# Mutating a nanobody against Ectocarpus QCR7

The starting design is a 116-residue nanobody, modelled against a mostly helical site on QCR7, a subunit of ubiquinol cytochrome c reductase from Ectocarpus. All structures and binding effects here are model predictions, and experiments could show otherwise.

Target sequence: MARVLKKAGDFVLDVAATQYKRSMTRKLNAFGLKFDDLMIEEDPDVAEAVRRLTPEQQLARKRRQFRAFDISLKKTPLPDHIQAVQDPFEPYLQDIIKEVREERLERELLNQR

Starting nanobody: QVQLQESGGGLVQAGGSLRLSCAASGNVSSINGMGWYRQAPGKEREFVAGIEGDSTDYADSVKGRFTISRDNAKNTVYLQMNSLKPEDTAVYYCAAMSLRTLDGYWGQGTQVTVSS

Folding the sequences together gives this model.
């Protein structure tokens, strides 16, 4: 009984995750954004992670974000042929943020005296 | 739910300067970038300058003459306009965007008139 209920719950979560990713993919492609572009420097750990990117990665991130501002303000999504070649879930920042947070927590523990 | 209030527009002679200000209120923590657009009579609204974090961008027609900056409070953006020309005459609109909601916001606009 419990194993059958867990499998049914896992299936519902899998379907929901797939639909979320499809919806997010469509939105990101319309704006020309990567998922990691939505993690913003207001968070100090994100700000540090962005500083660790190469200059080329930092510039590309900023160009995508500025383009998305213009798209949002003018309501003019990217053309379909540009949307078709996007790779919005290519990660470039998530693991760096995780590393920054672990380093900060370690420093905080060492400084507790 | 972001409100933008422009100020600083007016009449100035060619070669003169003006400083525009835009104060954001409401859900300001959601704003990632701010900027300025302008619209001359009979023309479409065009990008002038933008700022996001420490990064800035300018339209070619204003590079070297206009400077965008942000207050340390991060709720007010400025446009310093130097060496003004009659072709800079337009209504200047403040704009803001949230990357969290992918929403954009416009101010009401402020008139800048540059006389020859």
């Amino acid at each position: 009984m419990a194993r059958v209920l867990k499998k049914a719950g896992d299936f519902v979560l899998d379907v929901a995750a797939t639909q979320y990713k499809r919806s997010m993919t469509r939105k990101l492609n319309a704006f020309g954004l990567k998922f990691d572009d939505l993690m913003i420097e207001e968070d100090p750990d994100v700000a540090e992670a962005v500083r660790r990117l190469t200059p080329e990665q930092q510039l590309a991130r900023k160009r995508r974000q500025f383009r998305a501002f213009d798209i949002s303000l003018k309501k003019t999504p990217l053309p379909d042929h540009i949307q078709a070649v996007q790779d919005p879930f290519e990660p470039y920042l998530q693991d760096i943020i995780k590393e920054v947070r672990e380093e900060r927590l370690e420093r905080e523990l060492l400084n507790q005296r | 739910q972001v409100q933008l209030q422009e100020s600083g527009g007016g009449l100035v002679q060619a070669g003169g300067s003006l400083r525009l200000s835009c104060a954001a209120s409401g859900n300001v923590s959601s704003i990632n970038g701010m900027g300025w657009y302008r619209q001359a009579p009979g023309k479409e609204r065009e990008f002038v300058a933008g700022i996001e974090g420490d990064s800035t961008d300018y339209a070619d027609s204003v590079k070297g003459r206009f400077t965008i900056s942000r207050d340390n409070a991060k709720n007010t953006v400025y446009l310093q306009m130097n060496s003004l020309k009659p072709e800079d005459t337009a209504v200047y609109y403040c704009a803001a965007m949230s990357l969290r909601t992918l929403d954009g916001y416009w101010g009401q606009g402020t008139q800048v008139t540059v006389s020859s």

Numbering runs sequentially along each chain, without an antibody scheme. Residues belong to the nanobody unless marked as the target's.

In CDR3, Met97 lies against target Ala68, Phe69 and Ser72, Leu99 against target Leu33 and Gln65, and Leu102 against target Lys27 and Phe31. The backbones of Leu102 and Gly104 hydrogen-bond to target Ser72. Tyr37, Ala95 and Trp106 surround target Leu73, with Tyr37 also hydrogen-bonding to target Asp70. Asn32 in CDR1 meets target Ile40, while CDR2 reaches target Lys62, Gln65 and Phe66.

## Round 1: Gly50 to Phe and Leu102 to Pro

How would binding shift with Gly50 to Phe and Leu102 to Pro? It would probably weaken sharply.

Gly50 in CDR2 only grazes target Phe66, whereas Leu102 supplies both side-chain contacts and a backbone hydrogen bond. The variant cannot be placed reliably. Proline shortens the side chain and restricts the backbone, and phenylalanine adds bulk, but their effects cannot be separated.

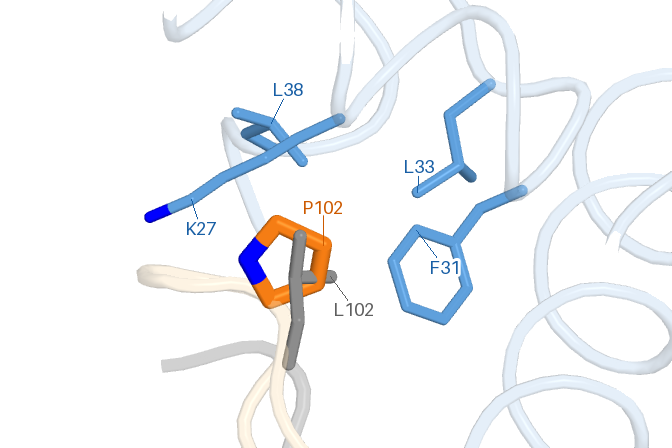
Leu102 to Pro near target Lys27 and Phe31, with the old side chain gray, the new one orange and target residues blue. Only one of the repeated predictions is pictured each time, with dashes for its possible hydrogen bonds; the text follows the consensus of the predictions, so the two can differ.

## Round 2: Leu102 to Gly

Does Leu102 to Gly gain or lose affinity? It is predicted to lose affinity.

Glycine removes the side chain that covers target Phe31 and Lys27. The resulting pose is uncertain, but lost hydrophobic contact is a plausible cause.

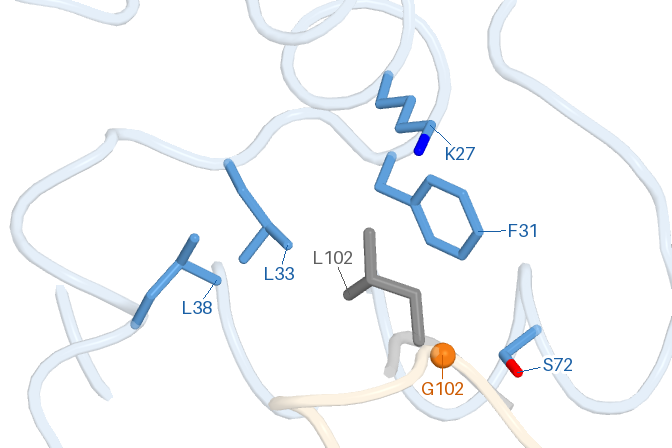
Leu102 to Gly beside target Lys27, Phe31 and Ser72.

## Round 3: Arg100 to Leu

What is the expected outcome of Arg100 to Leu? Binding is likely comparable to the best design so far, still the starting one.

Neither side chain at this CDR3 position keeps hold of the target, so trading charge for hydrophobicity appears to matter little.

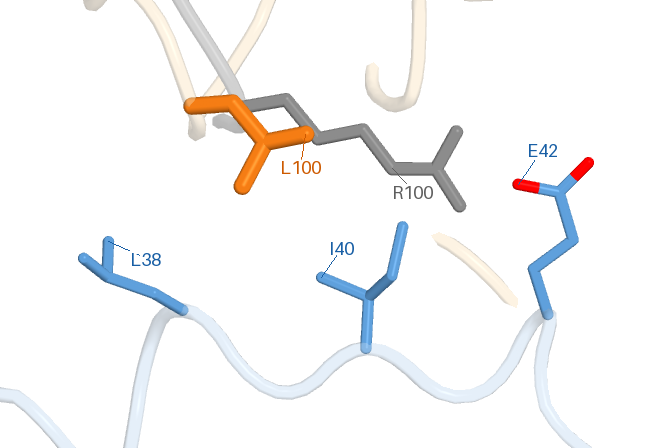
Arg100 to Leu, with target Leu38, Ile40 and Glu42.

## Round 4: Asn32 to Met and Gly104 to Leu

Where does the variant with Asn32 to Met and Gly104 to Leu land? Its predicted binding is far below the best design so far.

Asn32 touches target Ile40, and Gly104 sits close enough to bond with target Ser72. No dependable pose emerges with the larger residues. Crowding is possible, though either mutation could be responsible.

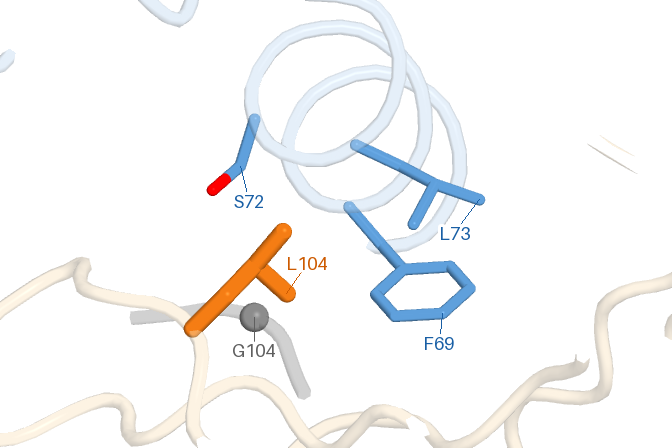
Gly104 to Leu beside target Phe69, Ser72 and Leu73.

## Round 5: Ala95 to Arg and Arg100 to Met

Should I prioritize Ala95 to Arg with Arg100 to Met? No, predicted binding falls.

Ala95 rests against target Leu73, while Arg100 has no lasting partner. A long, charged arginine may fit poorly in alanine's nonpolar spot, but the pose is unresolved and neither mutation is tested alone.

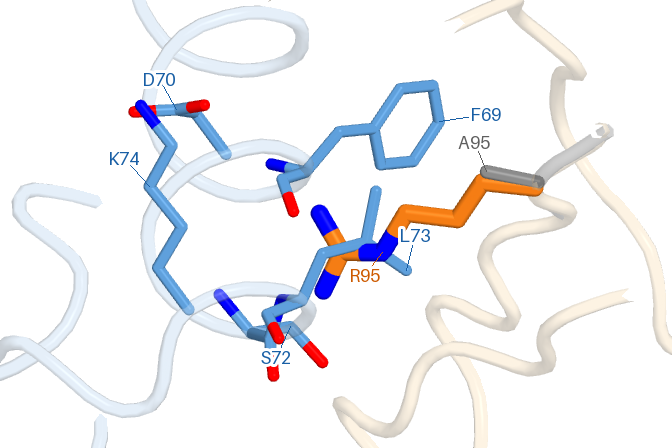
Ala95 to Arg, laid onto the earlier design's pose, near target Phe69, Asp70 and Leu73.

## Round 6: Arg100 to Tyr

Is binding lost with Arg100 to Tyr? No, it is predicted to be preserved.

Like arginine and leucine, tyrosine finds no consistent partner here, suggesting that this side chain lies outside the working interface.

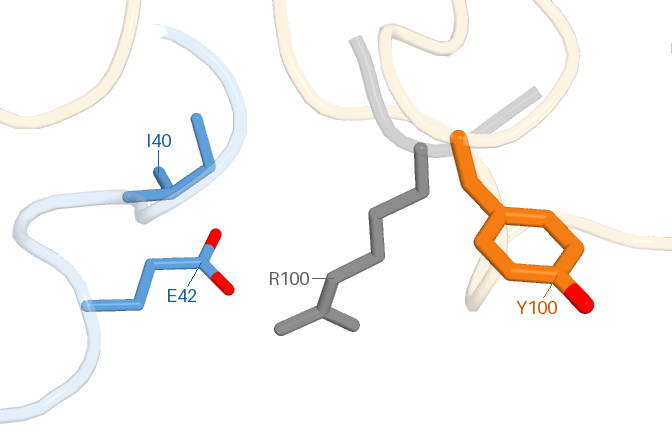
Arg100 to Tyr, with target Ile40 and Glu42.

## Round 7: Leu102 to Tyr

How would binding change if Leu102 became Tyr? It would likely weaken.

An aromatic ring might seem a good match for target Phe31, yet the model no longer settles on a pose. Leucine's size and branched shape may suit the patch better than a larger, flat ring.

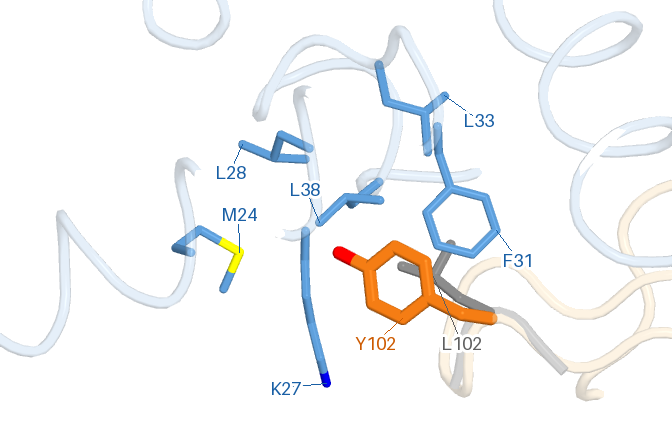
Leu102 to Tyr among target Met24, Lys27, Leu28 and Phe31.

## Round 8: Leu102 to Arg

Does affinity rise or fall with Leu102 to Arg? It is predicted to fall steeply.

Arginine brings positive charge to a position beside target Lys27 and the nonpolar target Phe31. Both could disfavor it, although no trustworthy pose is available to check.

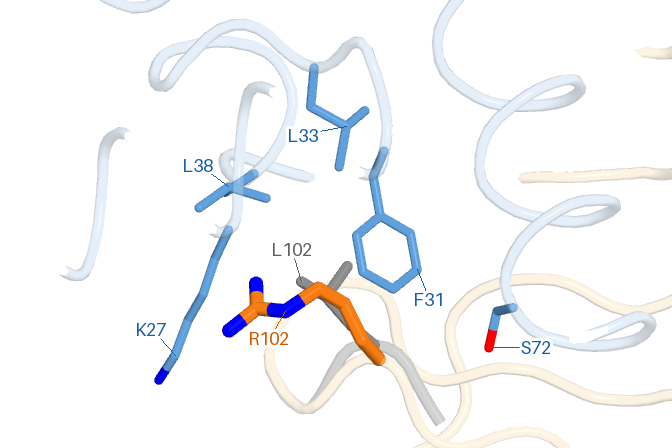
Leu102 to Arg beside target Lys27, Phe31 and Leu33.

## Round 9: Ser29 to Asn

What should we expect from Ser29 to Asn? Binding likely matches the best design so far.

Neither polar residue at this CDR1 position engages the target persistently. The starting design remains in place.

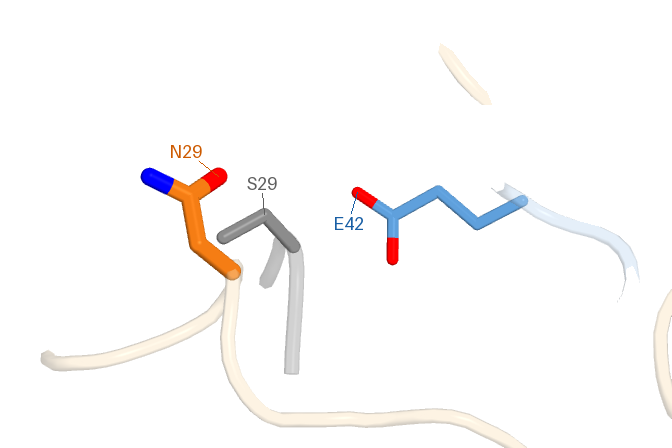
Ser29 to Asn, with target Glu42.

## Round 10: Ile51 to Tyr

Where does Ile51 to Tyr stand against the best design so far? It is predicted to be on par.

Ile51 in CDR2 just brushes target Phe66. Tyrosine brushes target Phe69 as well, but such glancing contacts apparently add little.

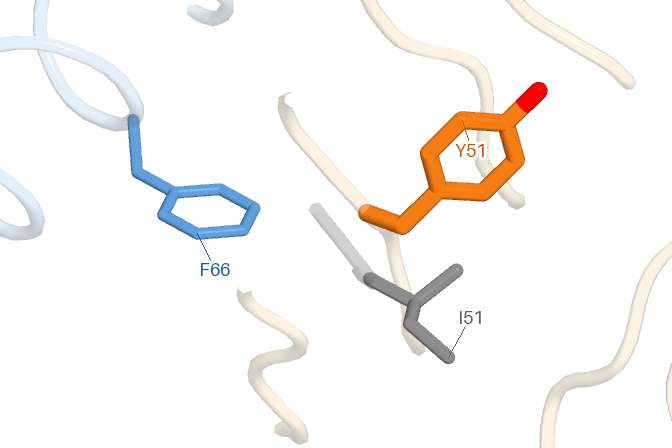
Ile51 to Tyr near target Phe66.

## Round 11: Ser30 to Ile and Asn32 to Ser

Are Ser30 to Ile and Asn32 to Ser worth prioritizing? Yes, predicted binding rises, and both are carried forward.

Position 30 stays clear of the target, and Ser32 touches target Ile40 more lightly than asparagine does. Ser55 gains contact with target Phe66, while Leu102 and Gly104 lose their backbone bonds to target Ser72. These contacts do not explain the gain, and neither mutation can be credited alone.

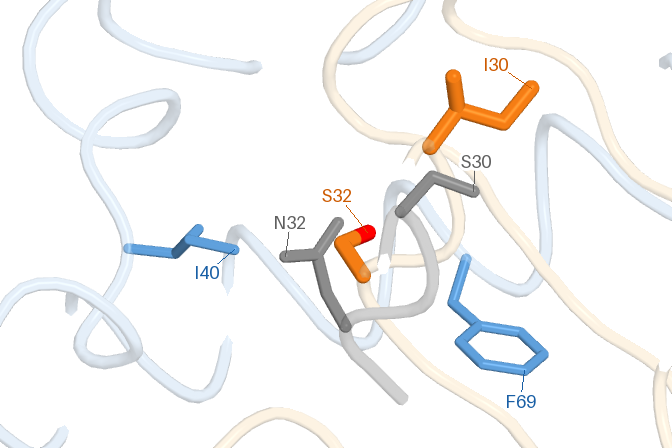
Ser30 to Ile and Asn32 to Ser, with target Ile40 and Phe69.

## Round 12: Asp54 to Ser

Does Asp54 to Ser cost any binding? No, binding is predicted to improve, making this the best design so far.

Asp54 in CDR2 has no stable partner, whereas serine hydrogen-bonds to target Glu41 through both backbone and side chain. Removing a negative charge near that glutamate plausibly helps. Ser32 and Leu99 also settle against target Ile40, and Asp57 against target Lys62, though Ser55 leaves target Phe66.

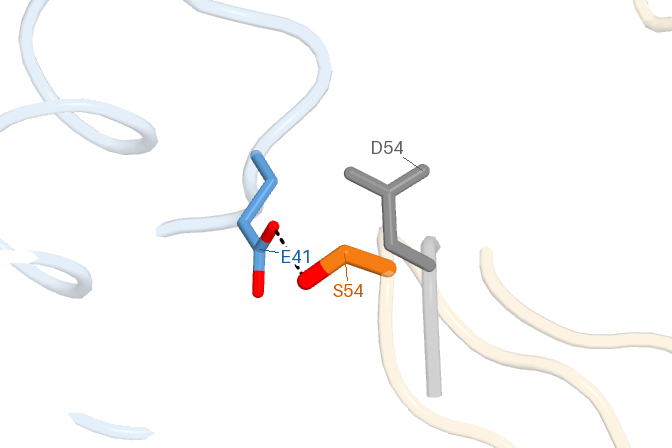
Asp54 to Ser beside target Glu41.

## Round 13: Ser54 to Leu

How would binding respond to Ser54 to Leu? It would probably not shift, so serine stays.

Leucine rests against target Glu41 without either hydrogen bond, and Leu99 loses target Ile40. Since both neutral residues serve, the previous gain may owe more to removing aspartate's charge than to serine's bonds.

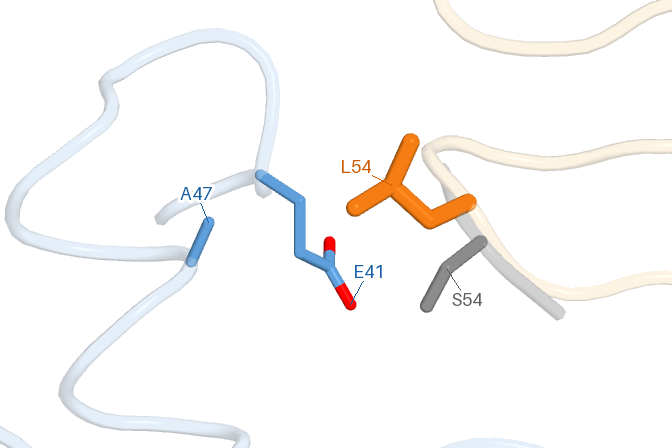
Ser54 to Leu, with target Glu41 and Ala47.

## Round 14: Leu102 to Gly

Does the updated design gain or lose affinity with Leu102 to Gly? It is predicted to lose a great deal.

Gly102 and Gly104 form backbone bonds to target Ser72, but position 102 no longer covers target Lys27 and Phe31. Ser54 also loses both bonds to target Glu41, and Leu99 slips off target Leu38. Leucine's side chain seems to steady the wider interface in a way those backbone bonds cannot.

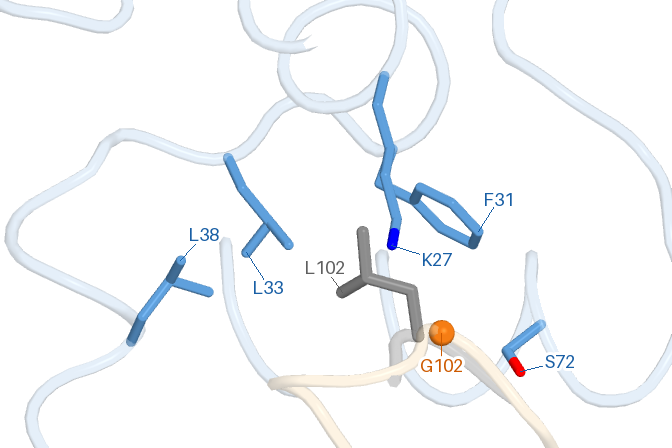
Leu102 to Gly, with target Lys27, Phe31, Leu38 and Ser72.

## Round 15: Gly50 to Tyr

What is the likely result of Gly50 to Tyr? Predicted binding is comparable to the best design so far, which keeps its glycine.

Tyrosine turns a faint contact into firm ones with target Phe66 and Phe69, and Phe47 also reaches target Phe66. However, Glu52 and Asp57 lose that same ring, and Ser54 loses its backbone bond to target Glu41. Gains and losses appear to cancel.

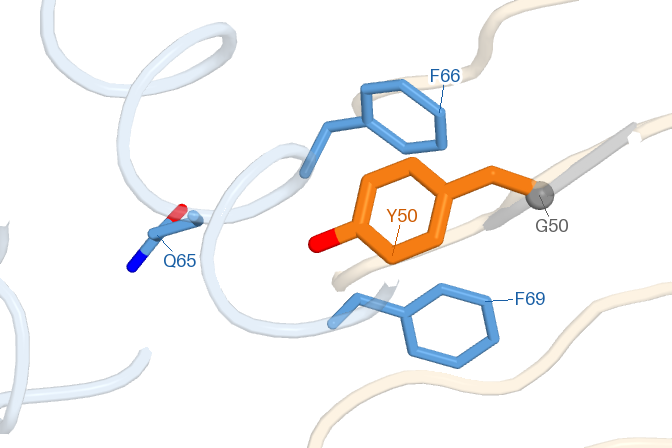
Gly50 to Tyr beside target Gln65, Phe66 and Phe69.

## Round 16: Gly50 to Leu and Thr101 to Ser

Where does Gly50 to Leu with Thr101 to Ser land? It is predicted to bind less well than the best design so far.

Leu50 meets target Phe66 and Phe69, while CDR3 position 101 remains unengaged. Glu52 leaves target Gln65 and sits near the similarly charged target Glu41. Ser32 loses target Ile40, and Ser54 its backbone bond. Bulk at position 50 may again displace neighbors, though Ser101 could contribute.

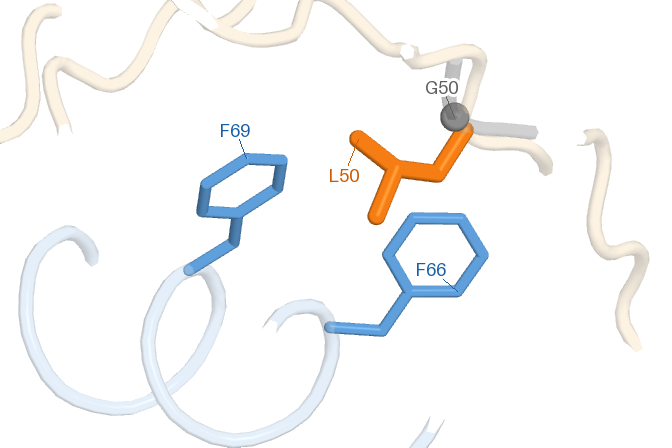
Gly50 to Leu beside target Phe66 and Phe69.

## Round 17: Gly104 to Asn

Should Gly104 to Asn be a priority? No, predicted binding drops sharply.

Gly104 now only skims target Ser72 and Leu73. Asparagine touches both, forming two hydrogen bonds with that serine. Yet Tyr37 loses its bond to target Asp70, and Ser54 both bonds to target Glu41. A side chain here may push the nanobody out of position, which would also fit round 4.

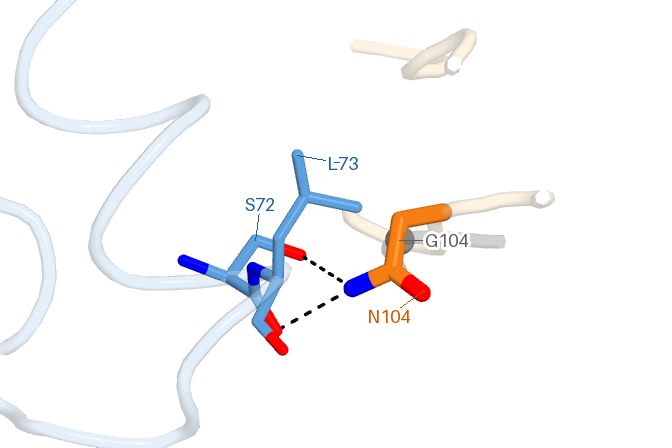
Gly104 to Asn beside target Ser72 and Leu73.

## Round 18: Gly33 to Ile

Is binding lost with Gly33 to Ile? No, it is predicted to strengthen, and the mutation is kept.

Gly33 in CDR1 hardly reaches target Phe69. Isoleucine lies against target Gln65, Phe66 and Phe69, probably filling a gap beside the two rings. Phe47 also gains target Phe69. Glu52 trades target Gln65 and Phe66 for target Ile40 and a hydrogen bond to the backbone of target Glu41, while Leu99 leaves target Ile40.

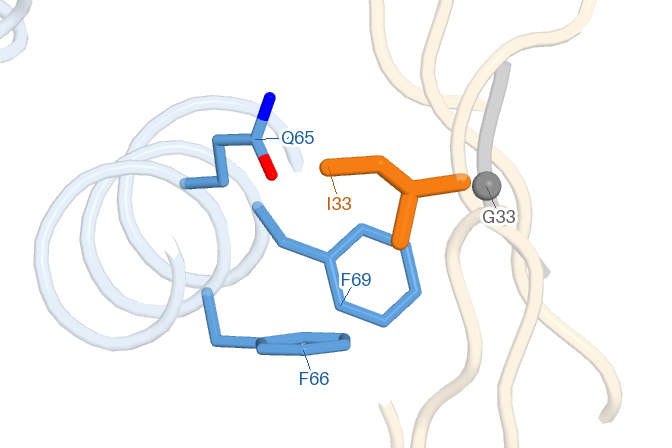
Gly33 to Ile against target Gln65, Phe66 and Phe69.

## Round 19: Ile33 to Pro and Leu99 to Phe

How would binding shift with Ile33 to Pro and Leu99 to Phe? It would probably stay level, so neither is kept.

Of isoleucine's three partners, proline retains only target Phe69. Phe99 keeps target Leu38 and exchanges target Leu33 for target Ile40 and Gln65. Ser55 gains target Lys62, but Tyr37 and Phe47 lose target Phe69, and Glu52 loses its hydrogen bond. The larger residue may compensate for the smaller, though their separate effects are unknown.

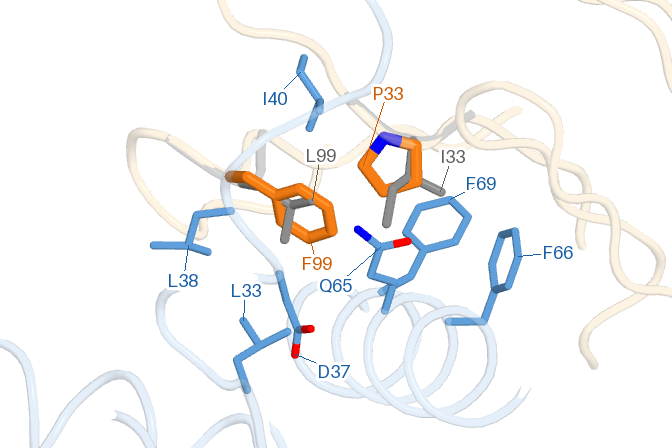
Ile33 to Pro and Leu99 to Phe, with target Leu38, Ile40, Gln65 and Phe69.

## The final design

The best overall design comes from round 18 and carries Ser30 to Ile, Asn32 to Ser, Gly33 to Ile and Asp54 to Ser. It is predicted to bind far better than the start, with a confidently modelled interface.

Final nanobody: QVQLQESGGGLVQAGGSLRLSCAASGNVSIISIMGWYRQAPGKEREFVAGIEGSSTDYADSVKGRFTISRDNAKNTVYLQMNSLKPEDTAVYYCAAMSLRTLDGYWGQGTQVTVSS

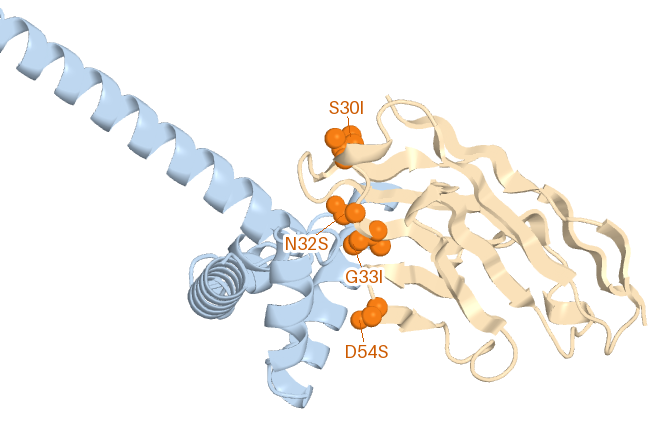
The final complex, with the target pale blue, the nanobody pale orange and the mutated side chains as orange spheres.

## What this target wants

The predictions favor nonpolar cover over target Phe66, Phe69 and Leu73, supplied by Ile33, Tyr37, Phe47, Ala95, Met97 and Trp106. They favor leucine at position 102 against target Lys27 and Phe31, with Leu99 nearby on target Leu33 and Leu38. Near target Glu41, they prefer a neutral residue at position 54, either serine or leucine, over aspartate.

They argue against replacing Leu102 with glycine, tyrosine or arginine, against adding a side chain at position 104 and, less certainly, against arginine at position 95. Bulk at position 50 brings no predicted gain, and the single mutations at positions 29, 51 and 100 change little. New contacts appear most useful when the rest of the interface can accommodate them.